Mutating an antibody Fv against a bacterial lipoyl-binding domain

The most distinctive residue of this site is a lysine that sits between two methionines in a loop, with a glutamate-bearing strand on either side. It belongs to the target, a bacterial lipoyl-binding domain-containing protein, of which the sequence here may be just one domain. Every structure and outcome below was computed, so each statement about binding is a prediction and none is a measurement.

Target: MPEEIKAHITGVVFQITAQPGDAVKAGDPVIVLESMKMEIPVEAPRAGSVREIRVQAGQTVQEGDTVAVLD

Starting Fv: VH: QVQLVQSGAEVKKPGASVKLSCKASGFNFRKSIMSWVRQAPGQGLEWMGEIDPKYDETNYAQKFQGRVTITADTSTSTAYMELSSLRSEDTAVYYCARSSVVVRFRGTGKSFTVLASWGQGTLVTVSS VL: DIQMTQSPSSLSASVGDKVTITCHASQGVSFAVAWYQQKPGKAPKPLIYAMFILMSGVPSRFSGGGSGADYTLTISSLQPEDFATYYCQQHYDDTYTFGQGTKVEIK

Numbering is sequential along each chain, and binder residues are labelled heavy or light. In the starting model, CDR-H3 ran along the target from K37 to E43, while the light chain met target H8, I9, M36, M38 and I40. Each variant was made from the running best and compared with it.

The first variant was heavy N28W in CDR-H1, where the asparagine only grazed target K25 and D28. Its predicted effect was neutral, and it was not kept. The tryptophan lay against K25 and hydrogen bonded to D28, but contacts at this edge of the site apparently added little.

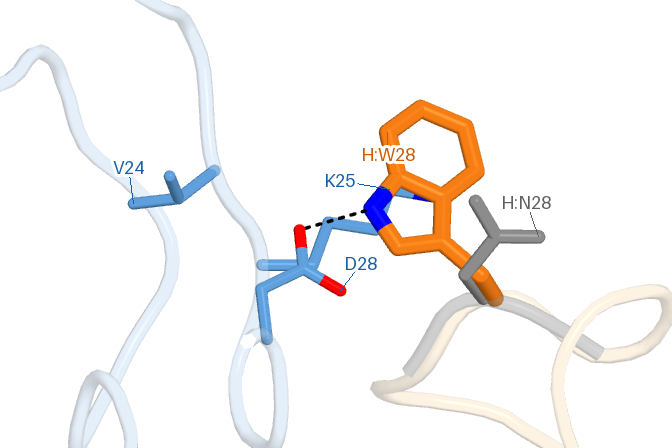
Heavy N28W beside target V24, K25 and D28, with the old side chain gray, the new one orange and target residues blue. These views use one predicted model apiece and draw its polar contacts as dashes; the discussion ignores those that don't recur across predictions.

Heavy N28L changed the same lightly engaged asparagine and came with light Y49M, which replaced a framework tyrosine hydrogen bonded to target H8. The pair ranked far worse, and no reliable binding pose emerged. Methionine has no hydroxyl to offer H8, which is a plausible cause, although the two mutations could not be separated.

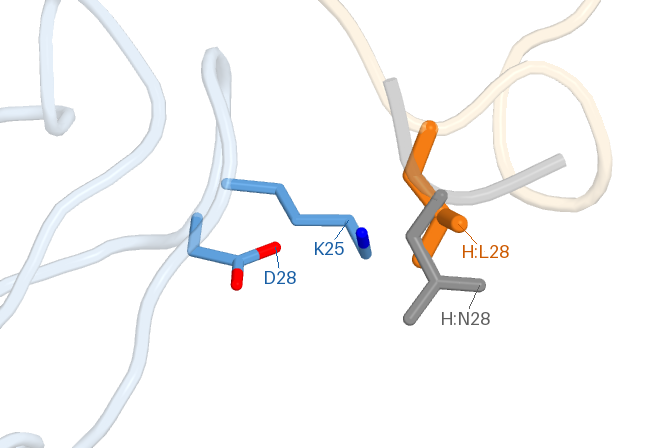
Heavy N28L with target K25 and D28.

Light F31I replaced a CDR-L1 phenylalanine that rested on both target methionines, M36 and M38. This was expected to hurt a great deal, and the complex could not be modelled with confidence. Isoleucine is also hydrophobic, so shape probably mattered: a flat ring can span flexible methionines and interact with their sulfurs in a way that a shorter, branched side chain cannot.

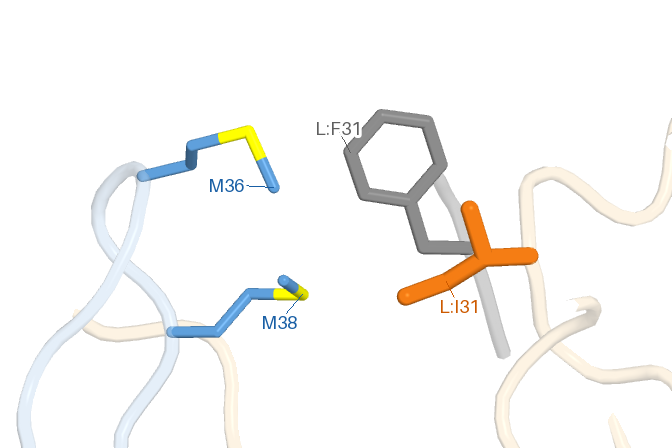
Light F31I with target M36 and M38.

In CDR-H3, heavy R104Y changed an arginine that lay against target E39 and shared a backbone-to-backbone hydrogen bond with it. The variant ranked better and became the running best. Tyrosine kept both interactions, while heavy F105 picked up target K37, and heavy F112 and light A50 came off M38. The arginine had shown no salt bridge to E39, so its charge may have been doing little. A ring might cover the glutamate's aliphatic stem better, or suit the extended backbone, but the contacts alone did not explain the gain.

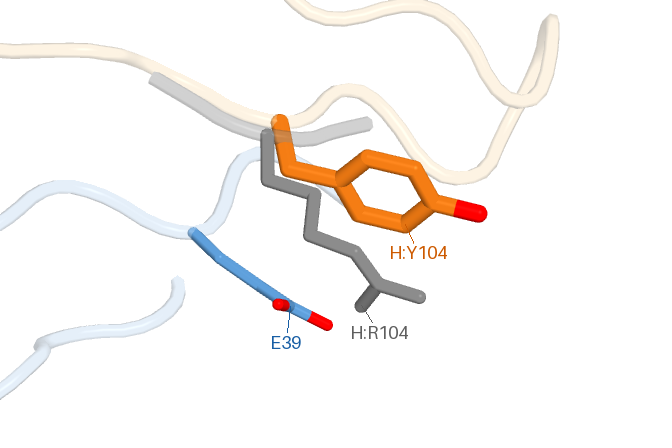
Heavy R104Y with target E39.

Heavy R106L was then combined with light F31K. The CDR-H3 arginine formed salt bridges with target E34 and E39 and met K37 through both packing and a backbone hydrogen bond, while the phenylalanine covered M36 and M38. The predicted effect was strongly negative, with no dependable pose. Either mutation could have been responsible, since one took a positive charge away from the glutamates and the other put one against the methionines.

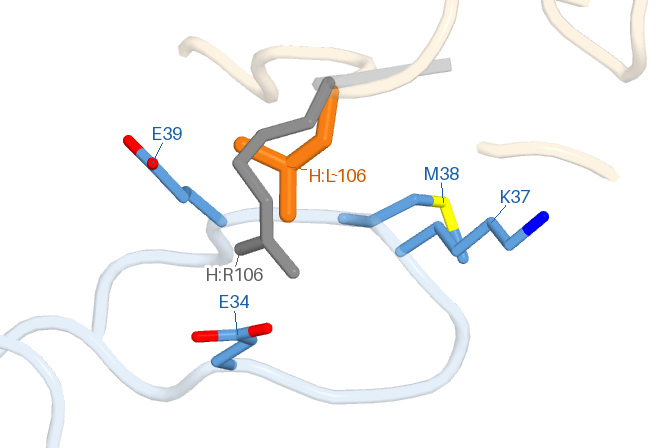
Heavy R106L with target E34, K37, M38 and E39.

Another variant paired heavy S100H with heavy R106N, changing a CDR-H3 serine hydrogen bonded to target E43 and the arginine that bridged E34 and E39. It ranked far worse. Histidine still bonded to E43 and also packed against it. Asparagine kept the K37 contacts, touched E39 and hydrogen bonded to E34, but the salt bridges were gone. Heavy V101 also let go of target P41 and its backbone bond to E43, and heavy V103 left I40. The lost charge, the extra bulk at heavy position 100, or both may have unsettled the loop.

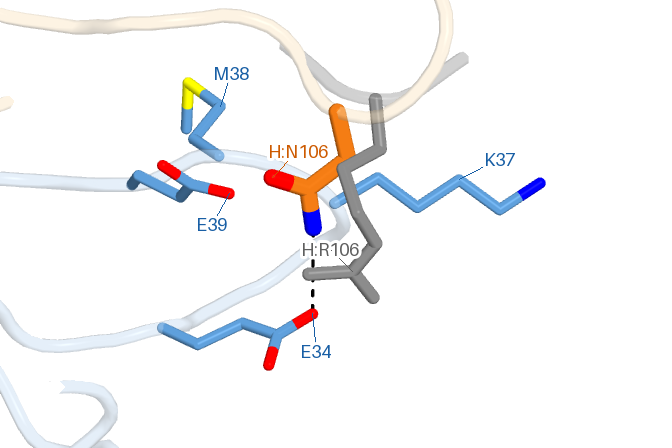
Heavy R106N with target E34, K37, M38 and E39.

Lysines went in at two places with heavy N28K and heavy Y104K. The asparagine had brushed target K25 and D28, and the tyrosine had packed and backbone bonded with E39. Together the mutations were expected to hurt. Heavy K28 packed on K25 and D28 and made a salt bridge with the latter, and heavy K104 kept the E39 contacts. Heavy F105, heavy F112 and light A50 reverted to their starting contacts. I suspect that losing the ring undid the earlier gain, though the pairing left that uncertain.

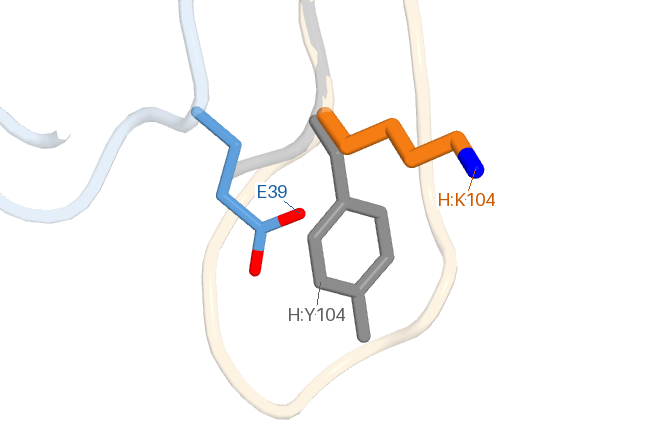
Heavy Y104K with target E39.

Light S30D changed a CDR-L1 serine that had no persistent contact with the target. It ranked about level with the running best and was set aside. The aspartate made no lasting contact either, so its charge presumably had little to act on.

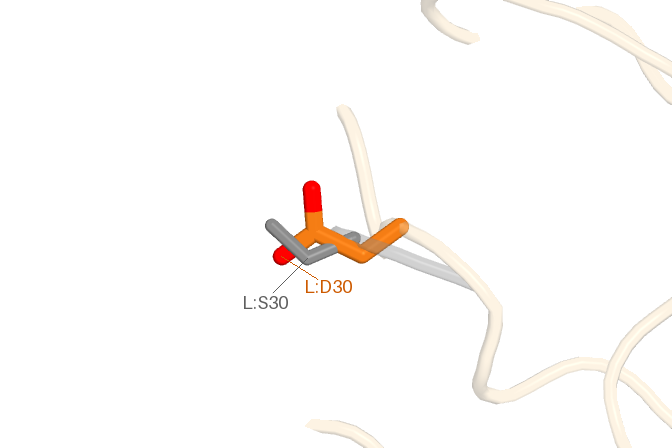
Light S30D, with no target residue close enough to show.

Heavy V101P altered a CDR-H3 valine that packed against target P41 and E43 and made a backbone hydrogen bond to E43. The predicted effect was positive, and this became the running best. Proline, which has no backbone NH, gave up the hydrogen bond but kept the packing. Heavy F112 returned to target M38, and heavy F105 left K37. A likely reading is that the ring held the loop in a shape that fitted the target, and that this was worth more than the bond.

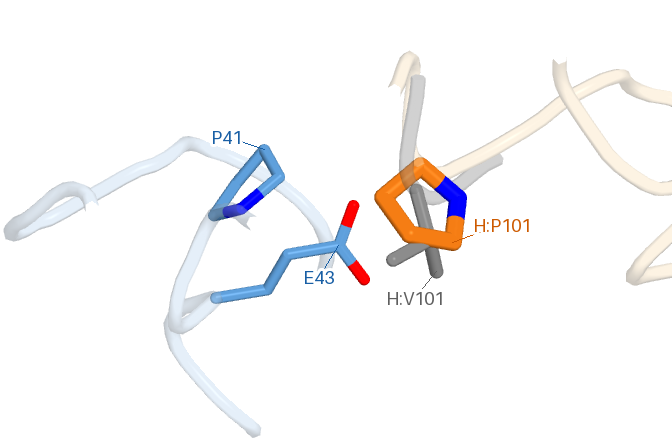
Heavy V101P with target P41 and E43.

Next door, heavy V102Y enlarged a valine that made only glancing contact with target E39 and P41. No real change in binding was predicted, so the valine stayed. Tyrosine was just as loosely engaged, which suggested that this side chain pointed mostly away from the target.

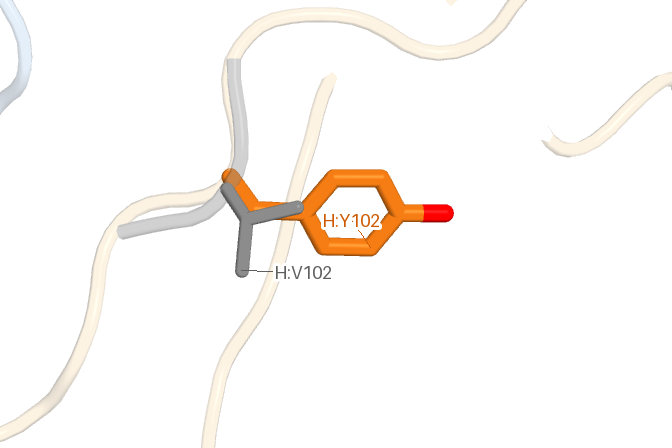
Heavy V102Y, with no target residue near enough to draw.

Light Y49I, made alone, replaced the tyrosine that hydrogen bonded to target H8. It ranked far worse. Isoleucine found no stable contact, and heavy F112 lost M38. This framework position evidently mattered, probably because tyrosine both reached the histidine with its hydroxyl and supported nearby CDR-H3 packing with its ring.

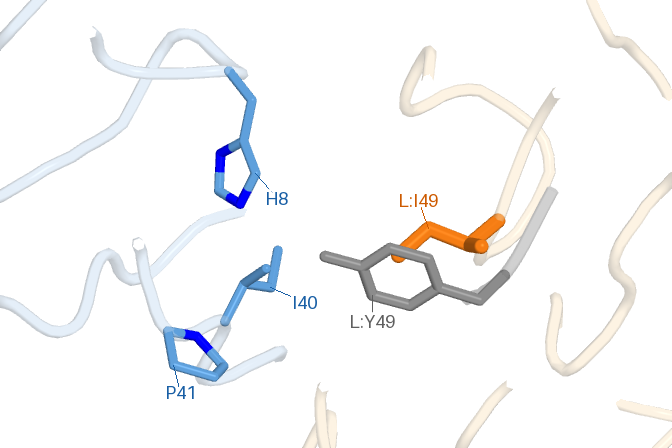
Light Y49I with target H8, I40 and P41.

Heavy F27Y and light Y49D followed, changing a CDR-H1 phenylalanine that skimmed target K25 and A26 along with the tyrosine bonded to H8. The combination was expected to hurt badly. Heavy Y27 remained marginal, light D49 had no consistent target contact, and light F31 slipped off M36. Given the isoleucine result, the light mutation was the likelier cause. Aspartate can hydrogen bond, but it was presumably too short to reach H8.

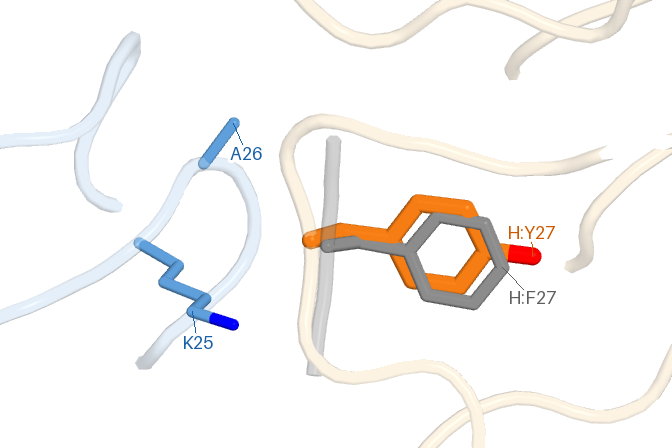
Heavy F27Y with target K25 and A26.

Heavy V102T came with light M51I in CDR-L2. The valine only brushed target E39 and P41, and the methionine only brushed M36. The predicted effect was negligible, and neither was retained. Threonine stayed as peripheral as valine and isoleucine made no sustained contact, consistent with neither side chain carrying much of the interface.

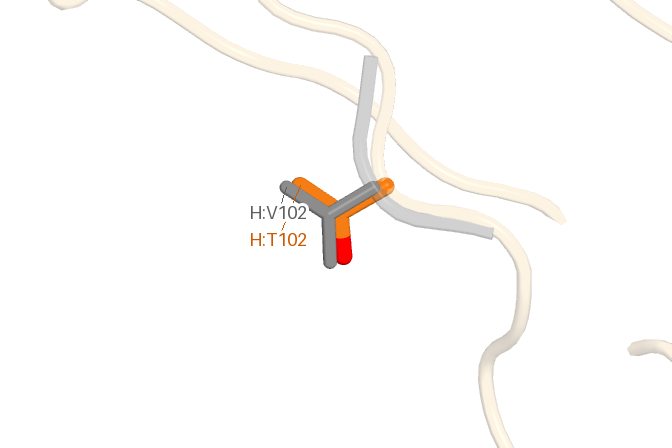
Heavy V102T, with no target residue within drawing range.

Light I53D swapped out a CDR-L2 isoleucine that sat against target I9 and I40. The variant ranked far worse and gave no trustworthy pose. Pressing a carboxylate onto two isoleucines would strip its water without supplying a polar partner, which probably added to the cost of the lost hydrophobic packing.

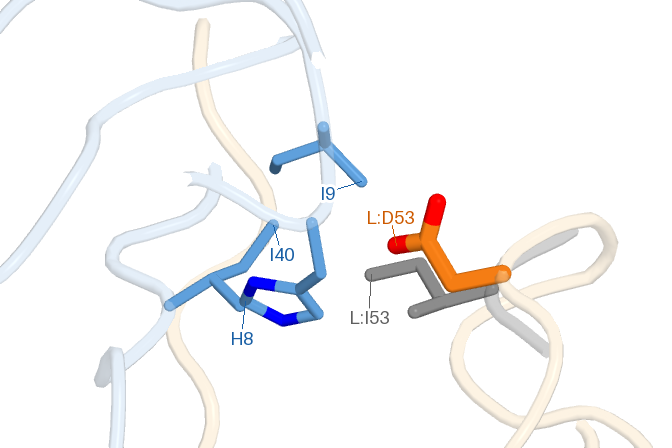
Light I53D laid onto the earlier design's pose, with target H8, I9 and I40.

Heavy S100E and light Y49R replaced two hydrogen-bonding residues, the serine at target E43 and the tyrosine at H8. Their predicted effect was heavily negative, and the Fv could not be placed confidently. The new glutamate may have repelled E43, but losing the tyrosine had already been costly by itself, so this said little about heavy position 100.

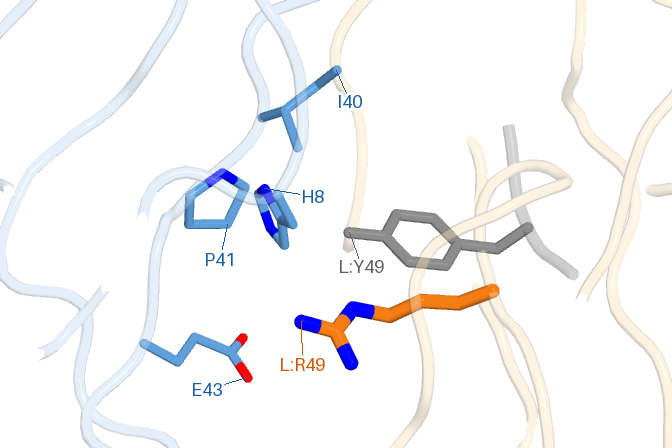
Light Y49R with target H8, I40, P41 and E43.

Heavy V102P was tried together with light S30D. The valine was at the fringe of target E39 and P41, and the serine had no regular target contact. This pair was expected to help and became the running best. Neither new side chain engaged the target any more than the old one, but heavy P101 now also reached target P29. Heavy S100 lost its bond to E43, and heavy R106 stopped packing on E34 while keeping that salt bridge. Light S30D had been neutral on an earlier background, so I lean toward the second proline shaping the loop, although it was never tested alone.

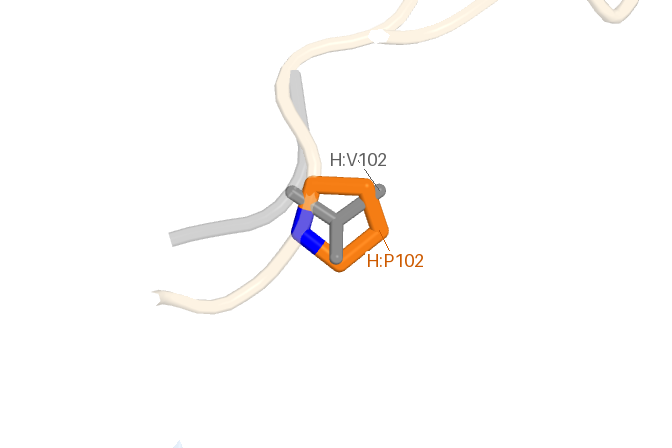
Heavy V102P, with no target residue close enough to include.

Heavy F27W and heavy Y104N changed the phenylalanine that skimmed target K25 and A26 and the tyrosine that packed and backbone bonded with E39. The result ranked worse. Tryptophan remained at the margin, asparagine kept both E39 interactions, and heavy K31 gained a salt bridge with target D28. The contacts did not account for the decline. It fitted a preference for a ring at heavy position 104, though the tryptophan could have contributed.

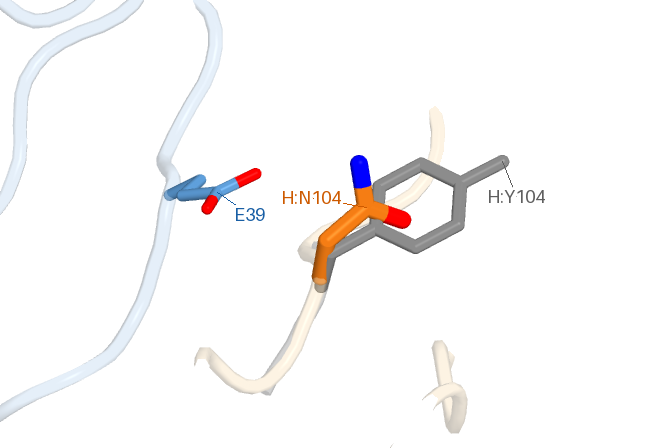
Heavy Y104N with target E39.

Heavy R106L, this time alone, replaced the arginine that formed a salt bridge with target E34 and packed and backbone bonded with K37. A large negative effect was predicted. Leucine kept the backbone bond and packed against E34, K37 and E39, so the conspicuous loss was the salt bridge. Nonpolar contact apparently could not stand in for a positive charge beside these glutamates.

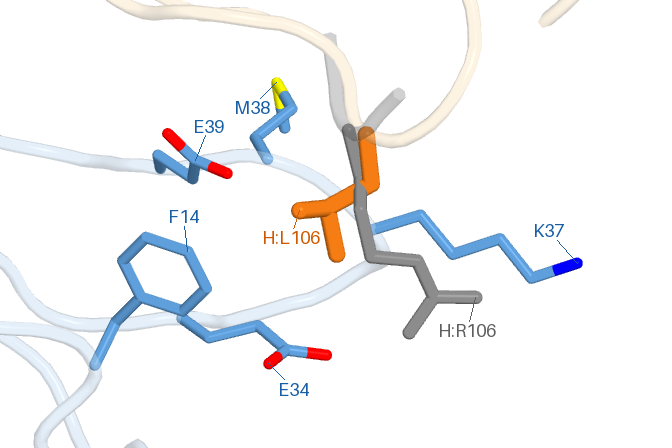
Heavy R106L with target F14, E34, K37, M38 and E39.

The overall best design carried heavy V101P, V102P and R104Y plus light S30D. It ranked far better than the start, and its interface was predicted with confidence.

Final Fv: VH: QVQLVQSGAEVKKPGASVKLSCKASGFNFRKSIMSWVRQAPGQGLEWMGEIDPKYDETNYAQKFQGRVTITADTSTSTAYMELSSLRSEDTAVYYCARSSPPVYFRGTGKSFTVLASWGQGTLVTVSS VL: DIQMTQSPSSLSASVGDKVTITCHASQGVDFAVAWYQQKPGKAPKPLIYAMFILMSGVPSRFSGGGSGADYTLTISSLQPEDFATYYCQQHYDDTYTFGQGTKVEIK

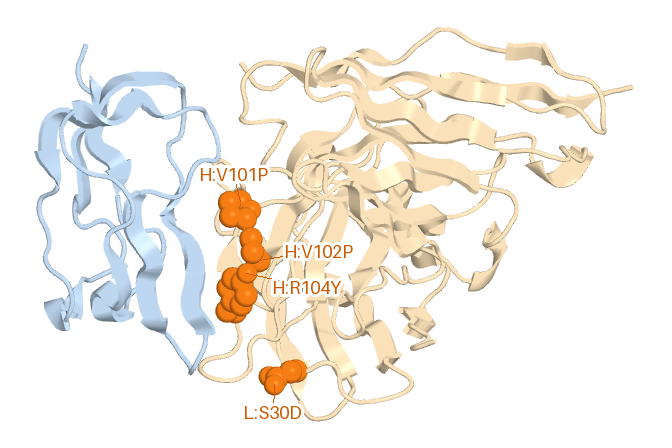
The whole final complex, with the target pale blue, the binder pale orange and side chains that differ from the start shown as orange spheres.

For this target, the predictions favored a hydrophobic, largely aromatic cover over M36 and M38. Light F31 was the tested part of it, joined in the model by light A50 and F52 and heavy V103, F105 and F112, which were never mutated. They also favored a nonpolar side chain at light position 53 against target I9 and I40, tyrosine at light position 49 for H8, and arginine at heavy position 106 for E34. CDR-H3 did best with backbone hydrogen bonds to K37 and E39, tyrosine at heavy position 104, and proline at heavy position 101 and probably 102.

The changes to avoid, by the same predictions, were removing the ring at light position 31 or 49, putting an acid against the target's isoleucines, and neutralizing heavy R106. Extra contacts from CDR-H1 to target K25 and D28, or merely more bulk at heavy position 102, brought no predicted benefit.